# Nanobody mutations against a Devosiaceae peroxiredoxin

A phenylalanine in a glycine-containing loop marks this site on the glutathione-dependent peroxiredoxin from Devosiaceae, and helices supply much of the surrounding surface. The binder is a nanobody (VHH). All structures and binding outcomes here are computational predictions, and none has been measured.

Target sequence: MALDVGSKVPSTKVKLVNAEGVKDIDFADLVAQGTSVIFAVPGAFTSTCHLNHMPGYIGHSADFKDAGVDRILCLSVNDHYVMQHWGEQTGALGFVDLIADGNADLAKALKLDKDFSAAGFGTRYVRSSLLVKDGVISHVEIETVPGEVVVSGAPHMLEEAKKNQ

Starting nanobody: EVQLVESGGGVVQPGGSLRLSCAASGFTSGRLVDYWYRQAAGIERELIASILADGTLAYVDSVKGRFTISRDNSENTMYLQMNSLRAEDTGLYYCARIIIPPRKGAKPELYWGQGTLVTVSS

In silico complex, binder last:
Amino acid sequence: MALDVGSKVPSTKVKLVNAEGVKDIDFADLVAQGTSVIFAVPGAFTSTCHLNHMPGYIGHSADFKDAGVDRILCLSVNDHYVMQHWGEQTGALGFVDLIADGNADLAKALKLDKDFSAAGFGTRYVRSSLLVKDGVISHVEIETVPGEVVVSGAPHMLEEAKKNQ
Amino acid sequence: EVQLVESGGGVVQPGGSLRLSCAASGFTSGRLVDYWYRQAAGIERELIASILADGTLAYVDSVKGRFTISRDNSENTMYLQMNSLRAEDTGLYYCARIIIPPRKGAKPELYWGQGTLVTVSS
């Protein structure tokens, strides 16, 4: 169960992967100012993440900017080498910034961690999305059907971003 | 300036086939990521097929096995072959292209076509 709406994003060290490279950051600092739309995926290159979730946010990136969203962030427990290559292959870098949460510290801090050991994935993010305004969680969606992008997808989160401007 | 123009839409019966084309023009350099999206009335557009930067083809489940994306680099044209069409495939079909510059640190650019209408009805 995710952190409640109204919670401050916890301070957690992660790696930021963008068009300029890889940088150590505190996630709370990254989202402390402005509005962030955030989506979390079970893994880079995995079927739904690679084929649907990430491309959906890329395709709507201008819509989010027009709605007042300052940044689009993708969370995964993959290390920064995997995340960088994934961003390059999808063309995401420049539209979506990637968070390599390689130790799953942020996933646990957000209470979005899930045991995917049955699929051979270990601890991963449940497919989800958040809206964060000035460091405070204003909206949370968690997918309940494996492999589906419905409530956590860009179209739905764009509707939510327009309400929470 | 890069421009994308879709064509090949039309009215077709269920079970039928259509081939959409997306002709790209303008000067371009770099690696390409190509998409087809579709938009049913009253709904935000959805991704349906991709050609990723390494050439990998990808499809959402609703079109797997029925649709094929391809690209002819000599004609700078991408295609969507649509077979076994269903009523729920009705919508406005958009191509999109990301150009990933070869220079490290340069930001990708995303371009959209205007859309071509596909109507599947008896």
């Amino acid at each position: 169960m995710a952190l409640d709406v109204g919670s401050k994003v916890p301070s957690t060290k992660v790696k930021l992967v963008n068009a300029e490279g890889v940088k150590d950051i505190d996630f709370a600092d990254l989202v402390a100012q402005g509005t962030s739309v955030i989506f979390a995926v079970p893994g880079a290159f995995t079927s739904t993440c690679h084929l649907n979730h990430m491309p959906g946010y890329i395709g709507h990136s201008a819509d989010f900017k027009d709605a007042g969203v300052d940044r689009i962030l993708c969370l995964s427990v993959n290390d920064h080498y995997v995340m960088q290559h994934w961003g390059e292959q999808t063309g995401a870098l420049g539209f979506v910034d990637l968070i390599a949460d390689g130790n799953a510290d942020l996933a646990k801090a957000l209470k979005l961690d899930k045991d995917f050991s049955a699929a051979g994935f270990g601890t991963r993010y449940v497919r989800s999305s958040l809206l964060v305004k000035d460091g405070v969680i204003s909206h949370v969606e968690i997918e309940t059907v494996p492999g589906e992008v419905v409530v956590s997808g860009a179209p739905h989160m764009l509707e939510e971003a327009k309400k929470n401007q | 300036e890069v421009q994308l123009v879709e064509s090949g839409g039309g009215v077709v019966q269920p079970g039928g086939s259509l081939r959409l084309s997306c002709a790209a023009s303008g000067f371009t350099s770099g690696r390409l990521v190509d998409y087809w999206y579709r938009q049913a009335a009253g709904i935000e557009r959805e991704l349906i097929a991709s050609i990723l930067a390494d050439g990998t083809l990808a499809y959402v489940d609703s079109v797997k096995g029925r649709f094929t994306i391809s690209r002819d680099n000599s004609e700078n044209t991408m295609y969507l072959q649509m077979n076994s069409l269903r009523a729920e495939d009705t919508g406005l079909y958009y191509c999109a292209r990301i150009i990933i510059p070869p220079r490290k640190g340069a930001k990708p650019e995303l371009y959209w076509g205007q859309g071509t209408l596909v109507t599947v009805s008896s």

Numbering is sequential along each chain and follows no antibody scheme. Each variant is made from, and compared with, the best design so far, called the template.

## D54G + K104R

With D54G + K104R, the binder likely ranks alongside the template, which is kept. In CDR2, Asp54 rests against target Gln89 and hydrogen-bonds to it through the backbone, whereas glycine makes no lasting contact. In CDR3, arginine replaces an unengaged lysine and forms a salt bridge with target Glu88. The gain and loss may cancel.

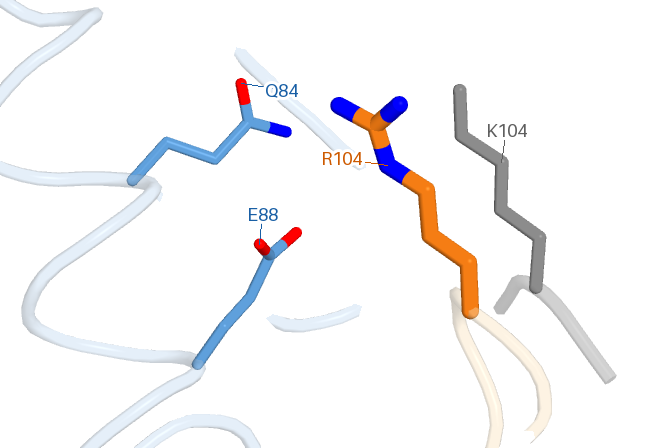
K104R near target Gln84 and Glu88, with the old side chain gray, the new one orange and target residues blue. These views use one predicted model apiece and draw its polar contacts as dashes; the text counts only contacts that most of the models share.

## Y35R + L110V

Once Y35R + L110V is introduced, the predicted interaction weakens sharply, and the template stays. Binder Tyr35 in CDR1 lies against target Pro55, and Leu110 in CDR3 against target Phe95. The variant cannot be placed reliably. A charge at one nonpolar contact and a shorter side chain at the other could both contribute.

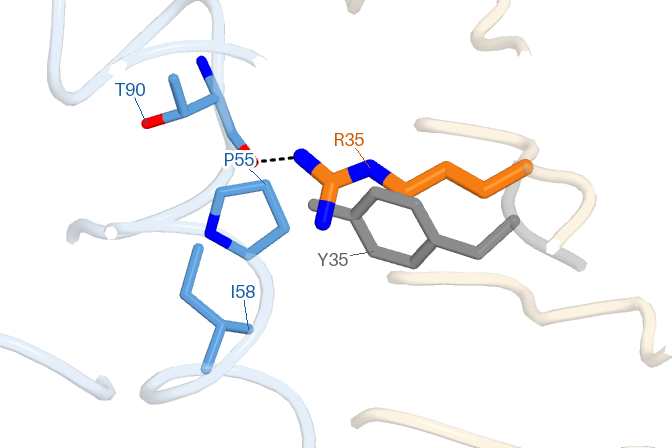
Y35R with target Pro55, Ile58 and Thr90.

## R31K + I99V

R31K + I99V is predicted to be a wash and is not carried forward. Binder Arg31 only grazes target Gln89, while Lys31 and both residues at position 99 lack stable contacts, as might suit conservative swaps. Elsewhere, binder Val33 meets target Thr90 as binder Ile100 leaves target Gly91.

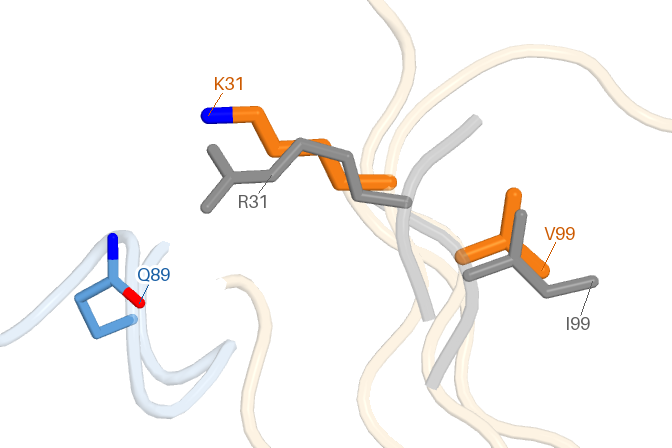
R31K + I99V with target Gln89.

## I100T + A106S + P108Y + E109S

For I100T + A106S + P108Y + E109S, the model expects binding to rise, and this variant becomes the template. In CDR3, Pro108 touches target Leu93 and Phe95. Tyrosine keeps these partners and extends to target Ala19, Gly91 and Gly94. Glycines leave the backbone accessible, which suits a flat ring.

Binder Thr100 gives up isoleucine's contact with target Gly91, position 106 stays unengaged, and position 109 still skims target Phe95. Binder Val33 gains contact with target Thr90. Tyr108 is a plausible contributor, though no variant isolates it.

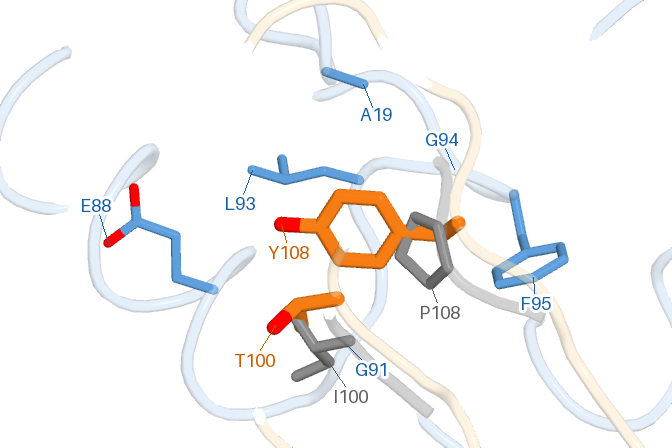
P108Y + I100T with target Ala19, Glu88, Gly91, Leu93, Gly94 and Phe95.

## Y35T + D54Q

In the Y35T + D54Q variant, predicted recognition of the target is far poorer, so the template is retained. In the template, Tyr35 touches target Pro55 and hydrogen-bonds to the backbone of target Thr90, while Asp54 engages target Gln89. No dependable complex emerges for the variant. Threonine may be too short to make tyrosine's bond, but its effect cannot be separated from that of D54Q.

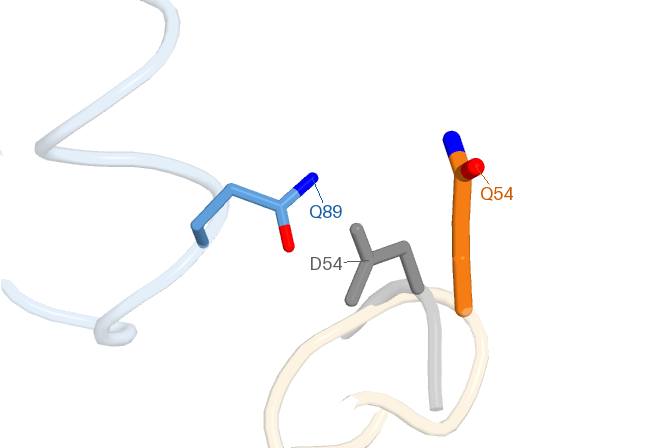
D54Q beside target Gln89, with the variant laid onto the template's pose.

## T56D + S109E

According to the structural model, T56D + S109E increases binding, and both mutations enter the template. Binder position 56 has no stable contact before or after, and the restored Glu109 brushes target Phe95 as serine does. Elsewhere, binder Tyr35 loses its packing against target Pro55, and binder Glu44 is no longer close to target Asp63. Less repulsion between those acids may help, but contacts at the mutated positions do not explain the gain.

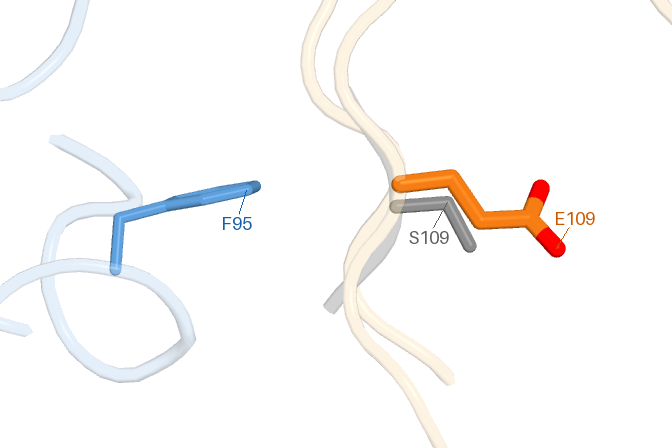
S109E beside target Phe95.

## A53Y + Y108Q

With A53Y + Y108Q, the binder likely ranks far below the template, and the pair is dropped. Binder Ala53 sits against target Gln89, joined by a hydrogen bond between their backbones, and binder Tyr108 covers the target's Phe95 loop. The variant's placement is uncertain. Tyrosine could crowd the close approach at position 53, and glutamine lacks a broad ring to lay on the loop.

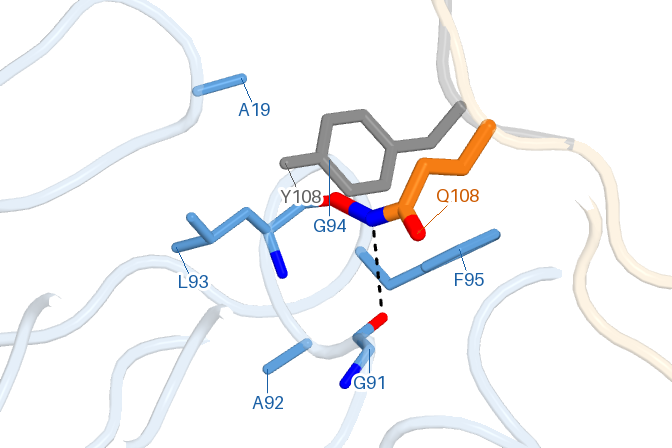
Y108Q with target Ala19 and the stretch from Gly91 to Phe95.

## T100I + K104R

Once T100I + K104R is introduced, the modelled interaction strengthens, giving a new template. The restored binder Ile100 settles against target Gly91, which threonine hardly reaches. Binder Lys104 only skims target Ala19 and Gln84, whereas arginine lies against target Glu20 and forms a salt bridge with target Glu88. A long cation suits these acidic neighbours. K104R brings no net gain alongside D54G, so the accompanying changes appear to matter.

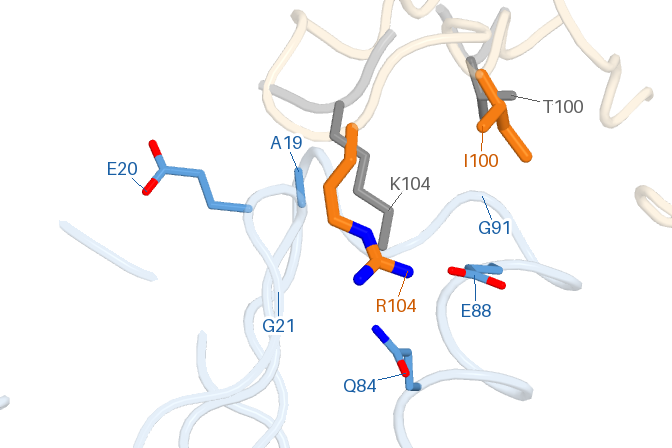
K104R + T100I with target Ala19, Glu20, Gln84, Glu88 and Gly91.

## D54L + R104W

D54L + R104W is predicted to be a large impairment and is set aside. Binder Leu54 preserves aspartate's packing and backbone hydrogen bond with target Gln89. Binder Trp104 spreads over target Ala19, Glu20, Gly21, Gln84 and Leu93, but the salt bridge to target Glu88 is gone. Wider contact is no guarantee of improvement: both new side chains are hydrophobic and may fit poorly among polar neighbours.

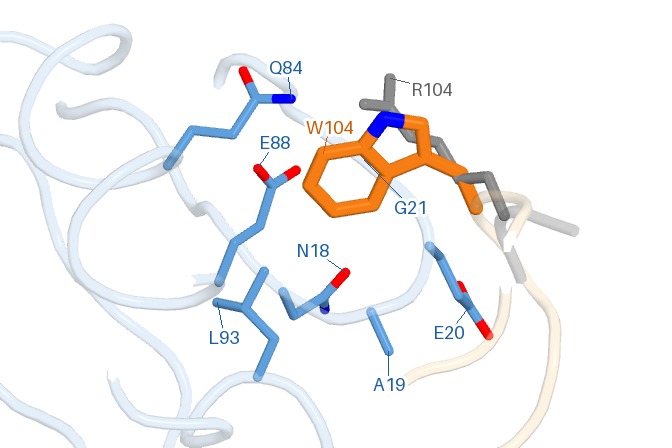
R104W with target Ala19, Glu20, Gly21, Gln84, Glu88 and Leu93.

## Y35I + L52P + D54Q + Y108L

For Y35I + L52P + D54Q + Y108L, the model expects binding to fall steeply, and the template stands. The original residues engage target Thr90 (from Tyr35), His50 (from Leu52), Gln89 (from Leu52 and Asp54) and the Phe95 loop (from Tyr108). Isoleucine cannot supply a side-chain hydrogen bond, proline may distort CDR2, and leucine has no flat face. Without a trustworthy structure, the cause remains open.

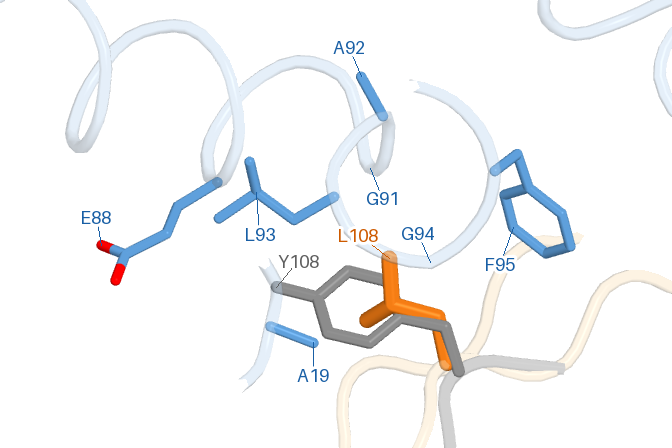
Y108L with target Ala19, Glu88 and Gly91 to Phe95, with the variant laid onto the template's pose.

## I98N + E109L

In the I98N + E109L variant, computed recognition is much poorer than in the template, and neither mutation is kept. Binder Ile98 contacts target Gly91 and Phe95. Asparagine stays against Gly91 and hydrogen-bonds to its backbone, but loses Phe95. Binder position 109 remains marginal.

Other contacts shift too. Binder Val33 and Tyr35 release target Thr90, and binder Arg45 gains a backbone hydrogen bond with target His60. Binder Glu44 trades that histidine for target Leu158 and a salt bridge with target Lys162. The new polar bonds apparently do not repay what is lost.

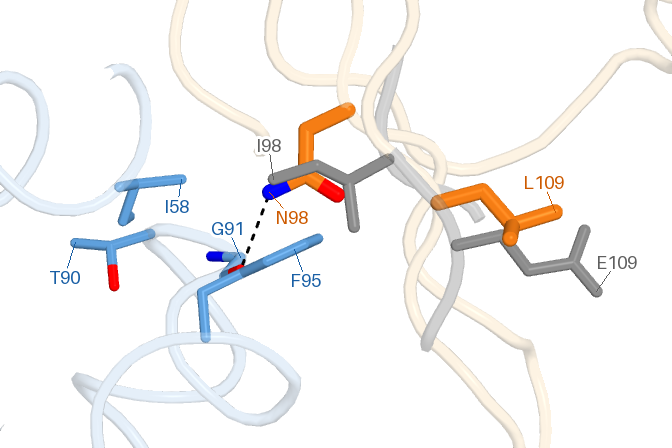
I98N + E109L with target Ile58, Thr90, Gly91 and Phe95.

## A58L + P102R

According to the structural model, A58L + P102R leaves binding about the same, so the template is unchanged. Binder Ala58 scarcely reaches target Leu51, while leucine rests on both it and target His50. Binder position 102 stays unengaged, and binder Glu44 loses contact with target His60. The added nonpolar contact brings no evident net benefit.

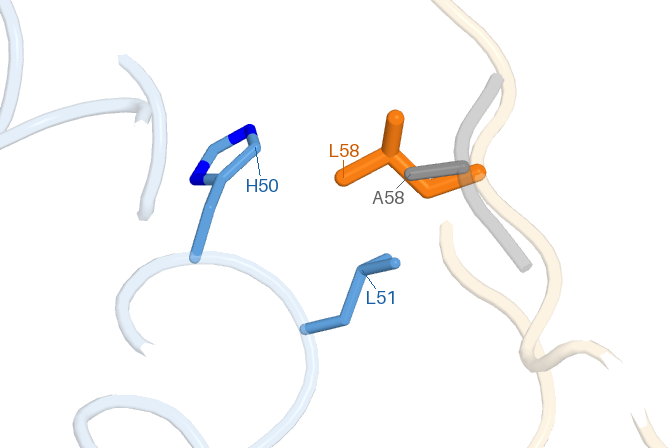
A58L with target His50 and Leu51.

## V33K + Y35F + D54I + Y108R

With V33K + Y35F + D54I + Y108R, the binder likely ranks far below the template and is discarded. No reliable arrangement is found, so any explanation rests on the old contacts. Positive charges replace binder Val33, against target Thr90, and binder Tyr108, on the nonpolar loop. Binder Phe35 lacks the hydroxyl for bonding to the target backbone, and D54I alters a partner of target Gln89.

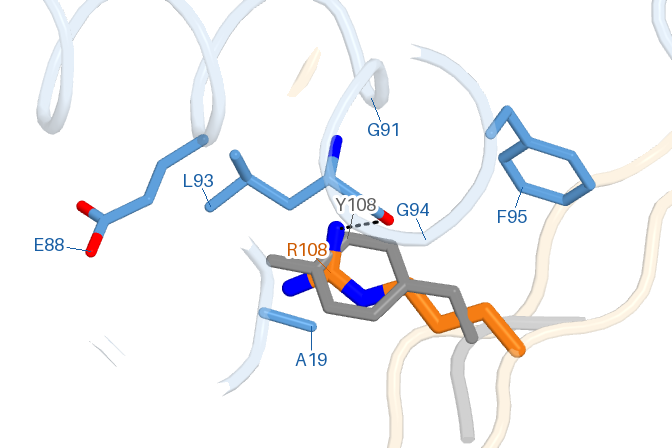
Y108R with target Ala19, Glu88, Gly91, Leu93, Gly94 and Phe95.

## A58E + Y59E

Once A58E + Y59E is introduced, the predicted interaction strengthens, and the variant becomes the template. Both original residues only graze target Leu51. Binder Glu58 now hydrogen-bonds to target His50, while Glu59 has no stable partner. Binder Leu47 gains target Leu51, and binder Glu44 leaves target His60. Comparison with A58L suggests that His50 favors a polar partner at position 58, although neither mutation is tested alone.

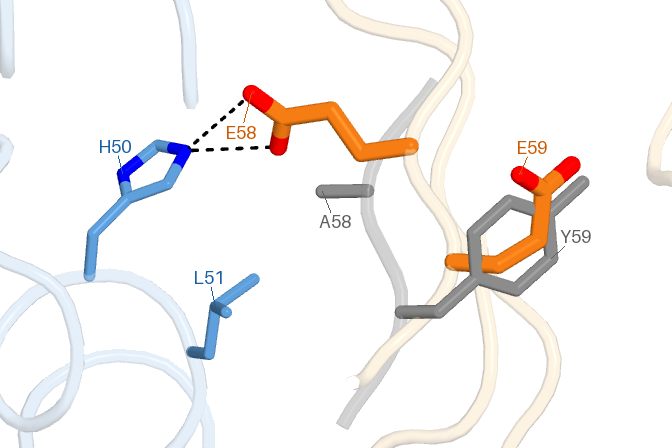
A58E + Y59E with target His50 and Leu51.

## L52H + Y108K

L52H + Y108K is predicted to be a severe impairment, and the template is kept. Binder Leu52 lies against target His50 and Gln89, and binder Tyr108 spans target Ala19 and the Phe95 loop. The variant has no well-defined position on the target. Both mutations put more polar side chains at packing sites, and lysine's charge may be costly to bury.

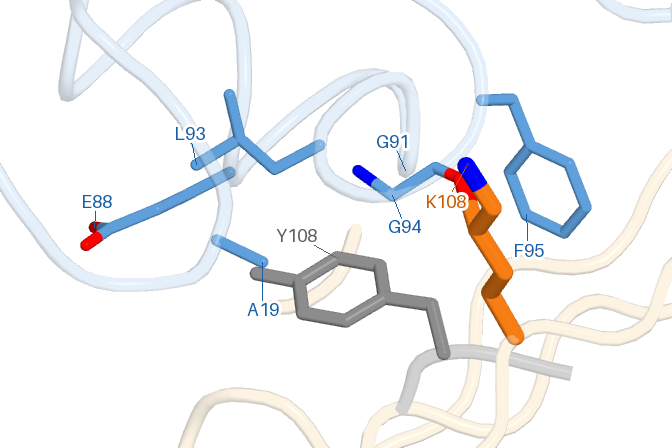
Y108K with target Ala19, Glu88, Gly91, Leu93, Gly94 and Phe95.

## T56D + A58E + Y59E + K104R + A106S + P108Y

These are the net mutations in the best design, the A58E + Y59E variant. It is predicted to bind far better than the starting nanobody, with a confidently modelled interface.

Final sequence: EVQLVESGGGVVQPGGSLRLSCAASGFTSGRLVDYWYRQAAGIERELIASILADGDLEEVDSVKGRFTISRDNSENTMYLQMNSLRAEDTGLYYCARIIIPPRRGSKYELYWGQGTLVTVSS

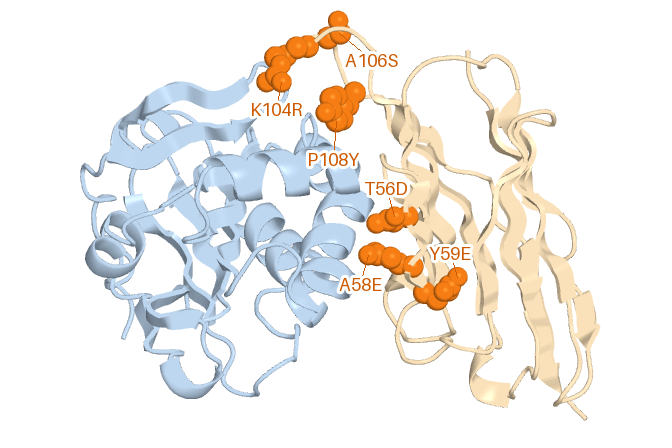
The whole final complex, with the target pale blue, the binder pale orange and side chains that differ from the start as orange spheres.

The predictions favor nonpolar cover for the target loop from Gly91 to Phe95: an aromatic ring at binder position 108, supported by aliphatic Ile98, Ile100 and Leu110. They favor keeping binder Tyr35 and Tyr37, which bond to the target backbone at Thr90 and Pro55, and binder Leu52, a small Ala53 and Asp54 around target Gln89. Binder Glu58 suits target His50, and binder Arg104 suits the acidic area around target Glu20, although its salt bridge to target Glu88 does not persist in the final model.

The predictions disfavor variants that replace binder Tyr35 or Tyr108, put polar residues at binder positions 52 or 98, or pair a hydrophobic residue at 54 with tryptophan at 104. Because the mutations come in groups, each preference for a single position remains an inference.